The target was a molybdenum cofactor carrier, or possibly one domain of it. Its site was a patch of helices and adjoining loops, faced by the first and third helices of an 85-residue minibinder.

Target sequence: MIKKIVSGGQTGVDQAALLVATEMGIEIGGWCPKGGLDENGVNVLKQFPALKEATTSDPDERTKLNIRDSDGTLIIVPSWPLPERVKDGTKLTIEDADLQKKPRLIVSVDSQHEAVQRIKAWINENDIRVLNIGGPRESNSPGIHQKACALFRDLF

Starting binder: SFRPKLKEFLAPMPYFYARALAIAQAGDEAALEALLAEMERHMREFLAGHPLTEDEKEEIRGRLRRIIRAIKKMYEAYDADRRRQ

This is the structural model for those sequences.
């Protein structure tokens, strides 16, 4: 049973996770970059007051903190193979999770039912209660926010 | 079944939340009240227009209540920030 969702607060997958967790009454949290701005200049600390600022504006710092403060990391991607604009952020998150020896799973939004079943099995196998969720920002994968919302509504 | 009905009810929530953000940034209390009334009307029309059990109706009410609370908290955060400036 997921107790808490943490995320970095960026557009796209991050904000989808936080919004849907709020809909479901699941506790939210996480670290956002210093300044608290998403790619559109919106202050995510005001949108999601449970978030905390990291010490730098480097997205990798807040990603490392969110991995540290969770039991496992779910990475949502738009498709297989990974689009070029998504590859670097995805690889960096995987590397950070592996360095911290935390479970991680990558799923595509393309097959919602199969993705939900894989995620539920993974959560159970790894006894994940605090789940970190990441994925591309909206500008790197237009439409990902809405697709991620649909996925998380089936998951949570 | 309930899950398709729930997805239908929740489909406009990102749109309501995006409008709420713009309202909070502008500090437009009257627009906030109108938005919350629109969201409650959406719920009332949905509950009247679908065959739902009492448990299902309470779940829909609960989800809307949590979203409205989040919107109000967001508005209050922007309002507090404006008072500091």
């Amino acid at each position: 049973m997921i107790k808490k969702i943490v995320s970095g607060g960026q557009t796209g997958v991050d904000q989808a996770a936080l919004l849907v967790a709020t809909e479901m009454g699941i506790e939210i949290g996480g670290w956002c970059p210093k300044g608290g701005l998403d790619e559109n200049g919106v202050n995510v600390l005001k949108q999601f007051p449970a978030l905390k600022e990291a010490t730098t504006s480097d997205p990798d710092e807040r990603t490392k903190l969110n991995i540290r403060d969770s039991d496992g990391t779910l990475i949502i991607v738009p498709s297989w193979p990974l689009p070029e604009r998504v590859k670097d952020g995805t690889k960096l998150t995987i590397e950070d999770a592996d360095l911290q020896k935390k479970p991680r799973l990558i799923v595509s939004v393309d097959s919602q039912h199969e993705a939900v079943q894989r995620i539920k099995a993974w959560i159970n196998e790894n006894d994940i209660r605090v789940l970190n969720i990441g994925g591309p920002r909206e500008s790197n994968s237009p439409g990902i926010h809405q697709k991620a919302c649909a996925l998380f509504r089936d998951l949570f | 079944s309930f899950r398709p009905k729930l997805k239908e009810f929740l489909a406009p929530m990102p749109y309501f939340y995006a409008r709420a953000l713009a309202i909070a940034q502008a500090g437009d209390e009257a627009a906030l009240e109108a938005l919350l009334a629109e969201m409650e009307r959406h719920m009332r029309e949905f509950l009247a227009g679908h065959p739902l059990t009492e448990d299902e109706k309470e779940e829909i009410r609960g989800r809307l209540r949590r979203i409205i609370r989040a919107i109000k908290k967001m508005y209050e955060a922007y309002d507090a920030d404006r008072r500091r400036q």

All structures and effects on binding here were computed predictions, not measurements. Binder residues are labelled as such or given by position; all other numbered residues are the target's.

The first design changed L to A at position 10 (first helix), which had contacted and hydrogen-bonded to R153, and M to Q at position 74 (third helix), which had rested against Q47. Predicted binding improved greatly, and this became the working design. Both positions kept their partners, though the R153 hydrogen bond disappeared, and binder Y17 traded a hydrogen bond to Q47 for one to E23. Neither change could be credited alone.

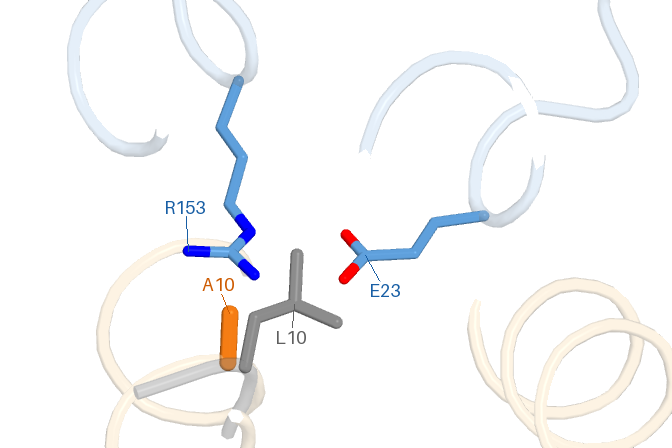
L to A at position 10 near E23 and R153, with the old side chain gray, the new one orange and target residues blue. These views use one predicted model apiece and draw its polar contacts as dashes; the text goes by what most predictions agree on, which may be fewer bonds.

Design 2 changed L to W at position 21, a first-helix contact with V42. Predicted affinity went down. The tryptophan met Q47 instead and the binder moved, perhaps to accommodate the large ring.

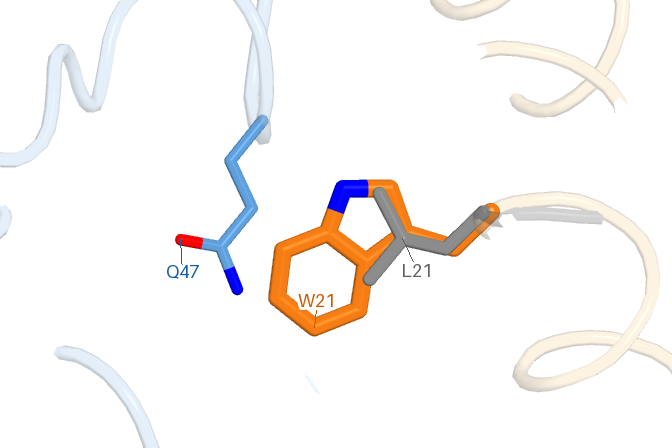
L to W at position 21, with Q47.

Design 3 changed Y to F at position 78, which lay against K46 from the third helix. The change seemed to help in the prediction and was carried forward. The ring stayed against K46, suggesting that the hydroxyl was dispensable. The binder resettled, with positions 6 and 10 against M24 and position 3 hydrogen-bonded to the D154 backbone.

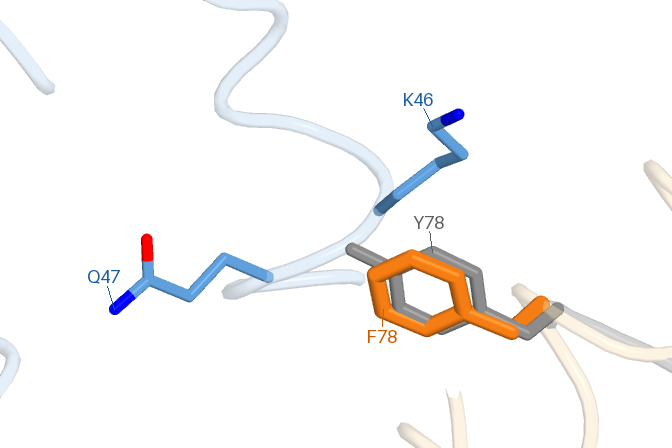
Y to F at position 78, with K46 and Q47.

Design 4 changed Q to F at position 74, by then hydrogen-bonded to the Q47 backbone. In silico, affinity fell sharply. The phenylalanine touched Q47, but the binder moved and positions 6 and 10 left M24. A rigid ring probably fitted poorly here.

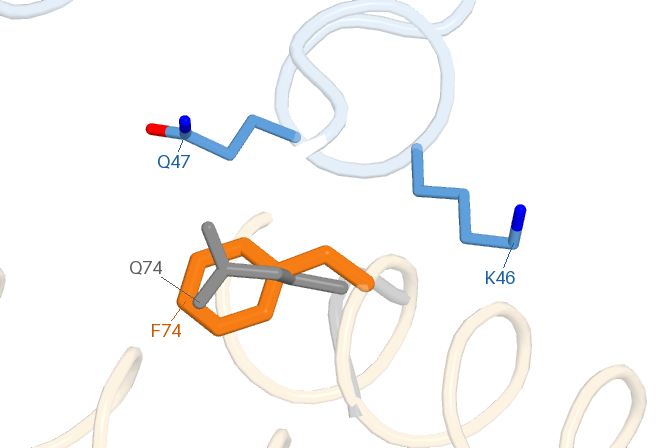
Q to F at position 74, with K46 and Q47.

Design 5 changed R to H at position 63 (third helix) and Q to D at position 74. The old residues had hydrogen-bonded to the backbones of M24 and Q47, respectively. Predicted binding deteriorated severely, and the binder could not be placed reliably. Either shorter side chain might have fallen short of its partner.

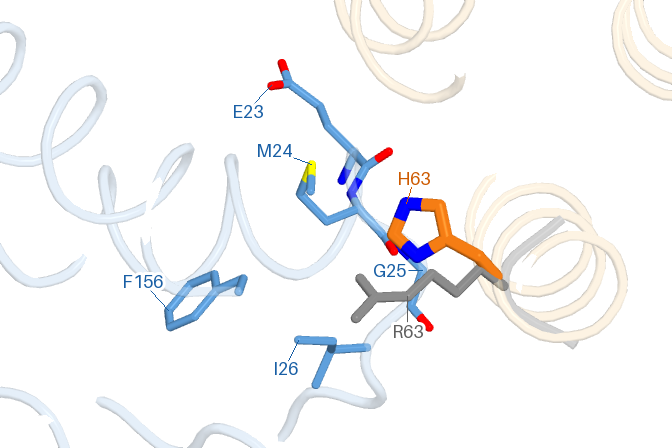
R to H at position 63, with E23, M24, G25, I26 and F156.

Design 6 changed R to F at position 63, where the arginine touched G25 as well as bonding to M24. Predicted affinity went far down. The ring lay against E23 in a displaced binder, probably because it could not supply the hydrogen bond.

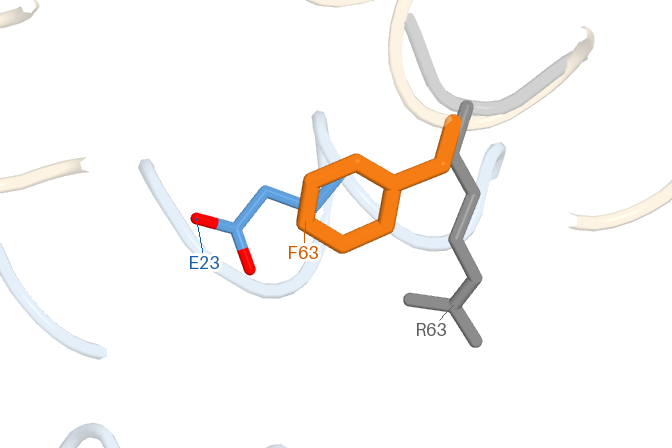
R to F at position 63, with E23.

Design 7 changed R to H at position 3 and F to D at position 78. The first-helix arginine had bonded to the D154 and F156 backbones, close to the like-charged K120, and the phenylalanine had covered K46. The pair seemed to hurt predicted binding badly. The histidine kept only the F156 bond, and the aspartate found no stable partner despite K46's opposite charge. Either loss could have been responsible.

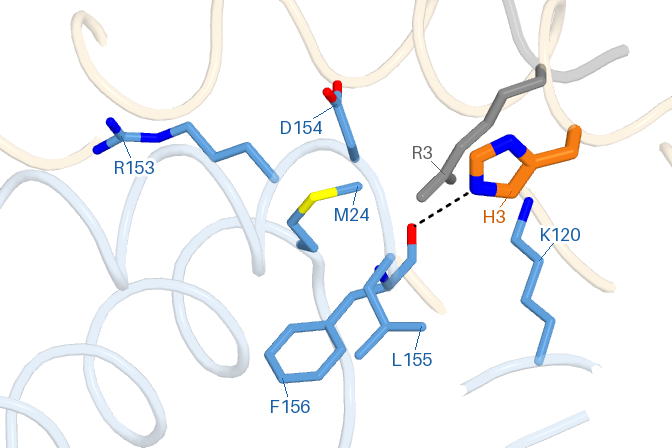
R to H at position 3, with K120, D154 and F156.

Design 8 changed Y to K at position 17, where the first-helix ring lay across L19, T22 and E23. In silico, affinity dropped steeply, and no reliable binding arrangement emerged. A slender, charged lysine presumably could not replace that broad surface, even with acidic E23 nearby.

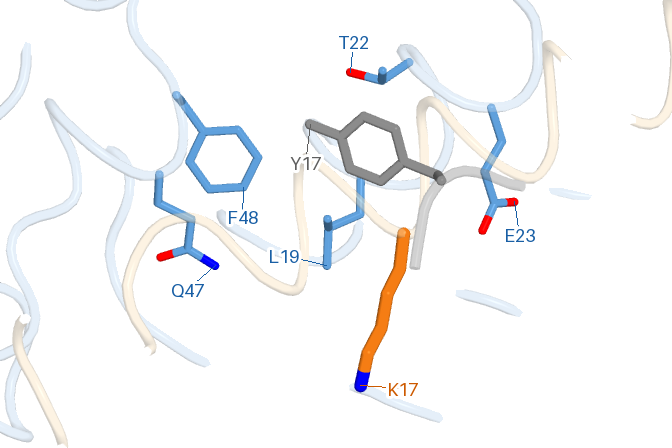
Y to K at position 17, with L19, T22 and E23.

Design 9 changed Q to S at position 74, the partner of the Q47 backbone, and A to G at position 77, which touched K46 and P49. Predicted binding deteriorated. The serine only grazed the target, and the glycine made no lasting contact. Lost surface or a glycine-loosened helix could have explained the result.

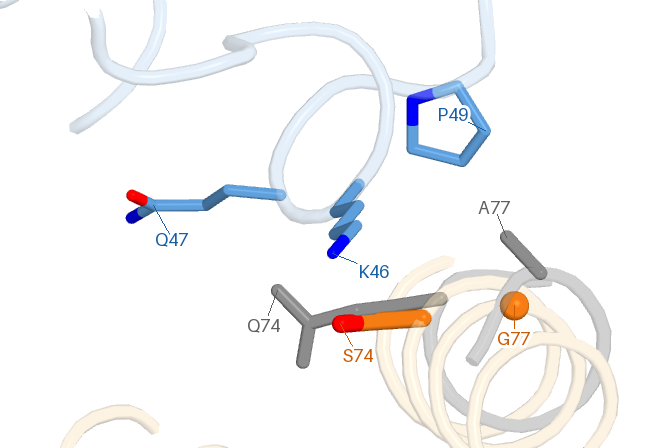
Q to S at position 74 and A to G at position 77, with K46, Q47 and P49.

Design 10 changed R to E at position 66, a third-helix residue that touched G25 and bonded to its backbone. Predicted affinity went down. The glutamate lay along G25, I26 and E27 without that bond, and E27 may have repelled it.

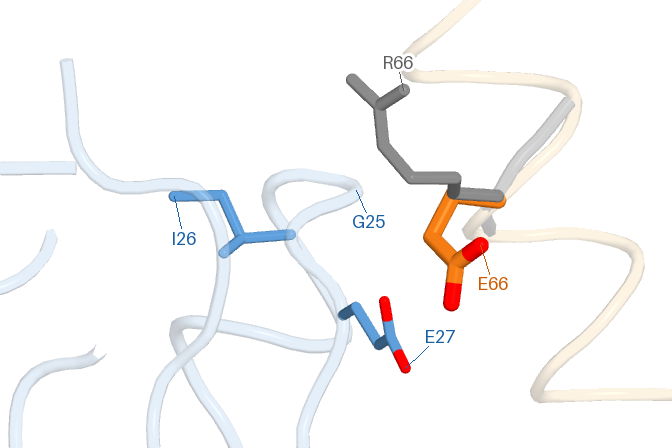
R to E at position 66, with G25, I26 and E27.

Design 11 changed R to V at position 63, beside M24 and G25. The change seemed to hurt greatly in the prediction. Valine scarcely reached either residue, and binder K7 lost its salt bridge to D154. The side chain was probably too short, and it could donate no hydrogen bond.

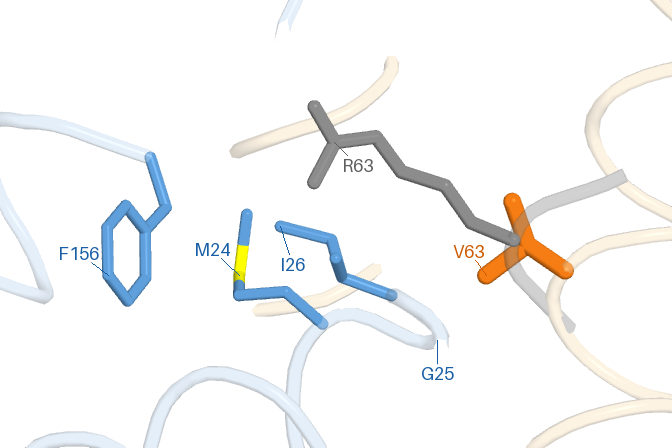
R to V at position 63, with M24 and G25.

Design 12 changed R to E at position 63, reversing the charge at the M24 backbone contact. In silico, affinity fell sharply, leaving the binder's placement uncertain. Arginine can donate a hydrogen bond to a backbone carbonyl, whereas a charged glutamate cannot, which likely mattered here.

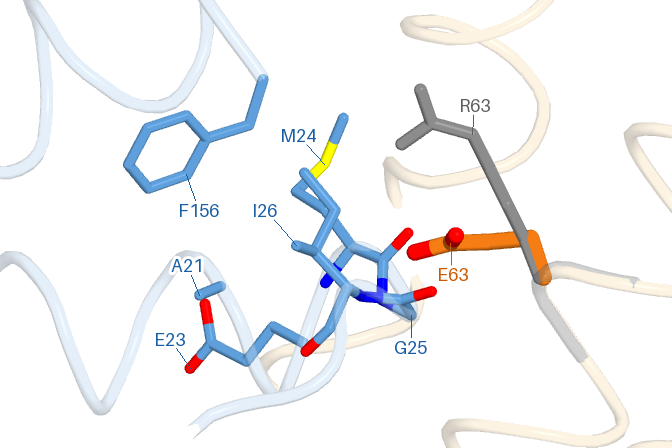
R to E at position 63, with E23, M24 and G25.

Design 13 changed Q to M at position 74, restoring the starting residue in place of the hydrogen bond to Q47. Predicted binding improved, and this became the working design. Methionine lay against Q47, which also gained a hydrogen bond from binder Y17 and a contact with binder L21. A flexible nonpolar chain apparently suited the spot. This hinted that the first design's gain had come from position 10, although position 78 had changed in between.

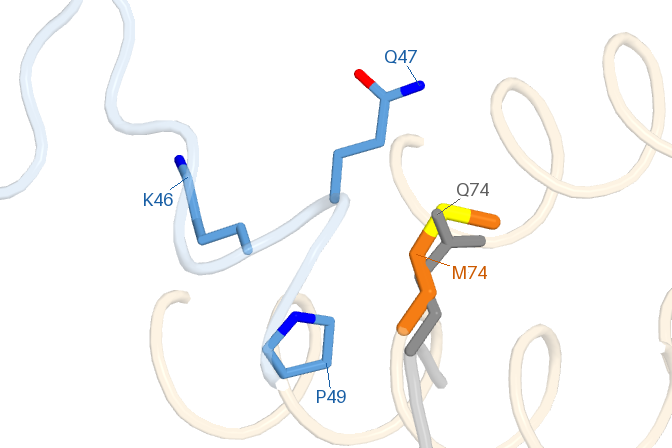
Q to M at position 74, with K46, Q47 and P49.

Design 14 changed R to Y at position 63, which still bonded to the M24 backbone. Predicted affinity went far down. The tyrosine hydrogen-bonded to E23 and R153, but the binder moved and position 10 left M24. New bonds elsewhere apparently did not substitute for the original one.

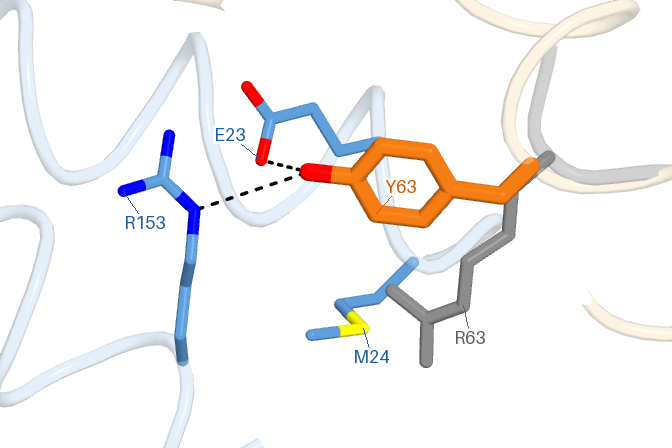
R to Y at position 63, with E23, M24 and R153.

Design 15 changed A to R at position 70 and K to Y at position 73, third-helix residues that only brushed T22 and P49, respectively. The pair seemed to hurt predicted binding badly. Yet the arginine touched T22 and I28, both it and binder R69 formed salt bridges with E27, and the tyrosine met P49. These contacts did not explain the loss.

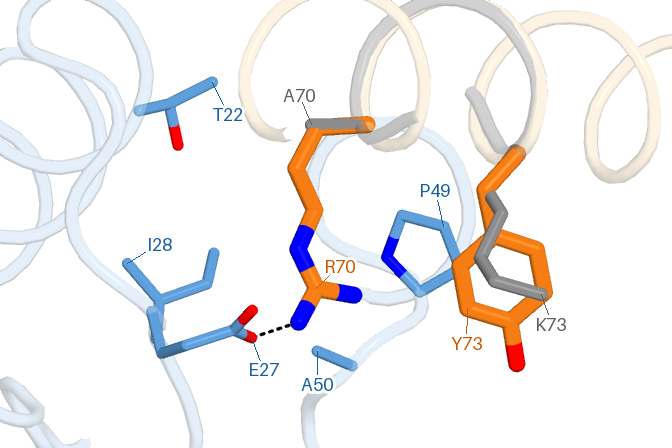
A to R at position 70 and K to Y at position 73, with T22, E27, I28 and P49.

Design 16 changed L to F at position 21, now against Q47. In silico, affinity stayed about the same, and the leucine was kept. The ring preserved the contact, though binder Y17 lost its bond to Q47. Extra bulk seemed to offer nothing here.

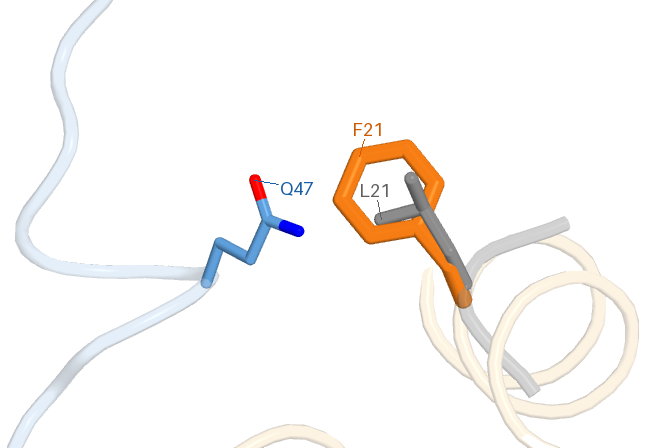
L to F at position 21, with Q47.

Design 17 changed R to N at position 63, the M24 backbone partner, and A to S at position 77, which touched K46 and P49. Predicted binding deteriorated severely. In a repositioned binder, the asparagine bonded to the E23 backbone instead and the serine kept only K46. The other position 63 results made the arginine's loss the likelier cause, though it was not isolated.

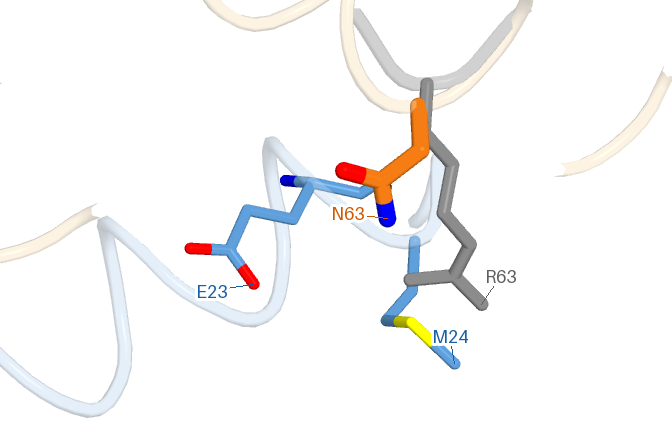
R to N at position 63, with E23 and M24.

Design 18 changed M to Q at position 13, which lay against E23 from the first helix. Predicted affinity went far down. The glutamine still touched E23, but the binder moved, parting position 10 from M24 and position 17 from T22. A nonpolar side chain may have seated this helix better.

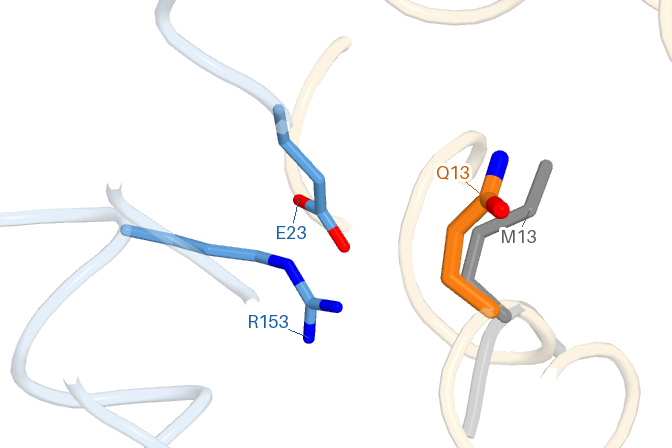
M to Q at position 13, with E23 and R153.

Design 13 was the best overall, with a confidently modelled interface and predicted binding far better than the start's. Its net changes were L to A at position 10 and Y to F at position 78.

Final binder: SFRPKLKEFAAPMPYFYARALAIAQAGDEAALEALLAEMERHMREFLAGHPLTEDEKEEIRGRLRRIIRAIKKMYEAFDADRRRQ

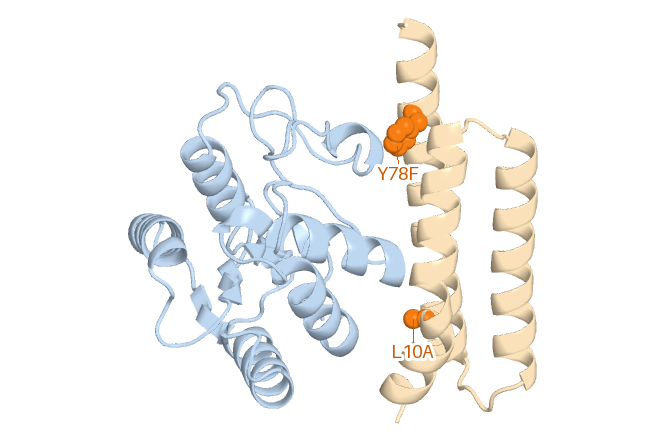
The final complex, with the target pale blue, the binder pale orange and the side chains that differ from the start as orange spheres.

The predictions favored long, basic side chains where the binder met target backbone: arginine at position 63 for M24, at 66 for G25 and, less certainly, at 3 for R153, D154 and F156. Every design that replaced position 63 fared much worse. Binder K7 and D81 supplied salt bridges to D154 and K46, though neither was varied.

Elsewhere the predictions favored nonpolar or aromatic surfaces, even against polar target residues. These were tyrosine at position 17 across L19, T22 and E23, methionine at 13 against E23, methionine at 74 and leucine or phenylalanine at 21 against Q47, and phenylalanine at 78 against K46. Alanine probably suited position 10 beside M24 and position 77 beside K46 and P49. The predictions argued against acids at positions 63 and 66, lysine at 17, glutamine at 13, tryptophan at 21, phenylalanine at 74, and enlarging 70 and 73 together, even when that added contacts.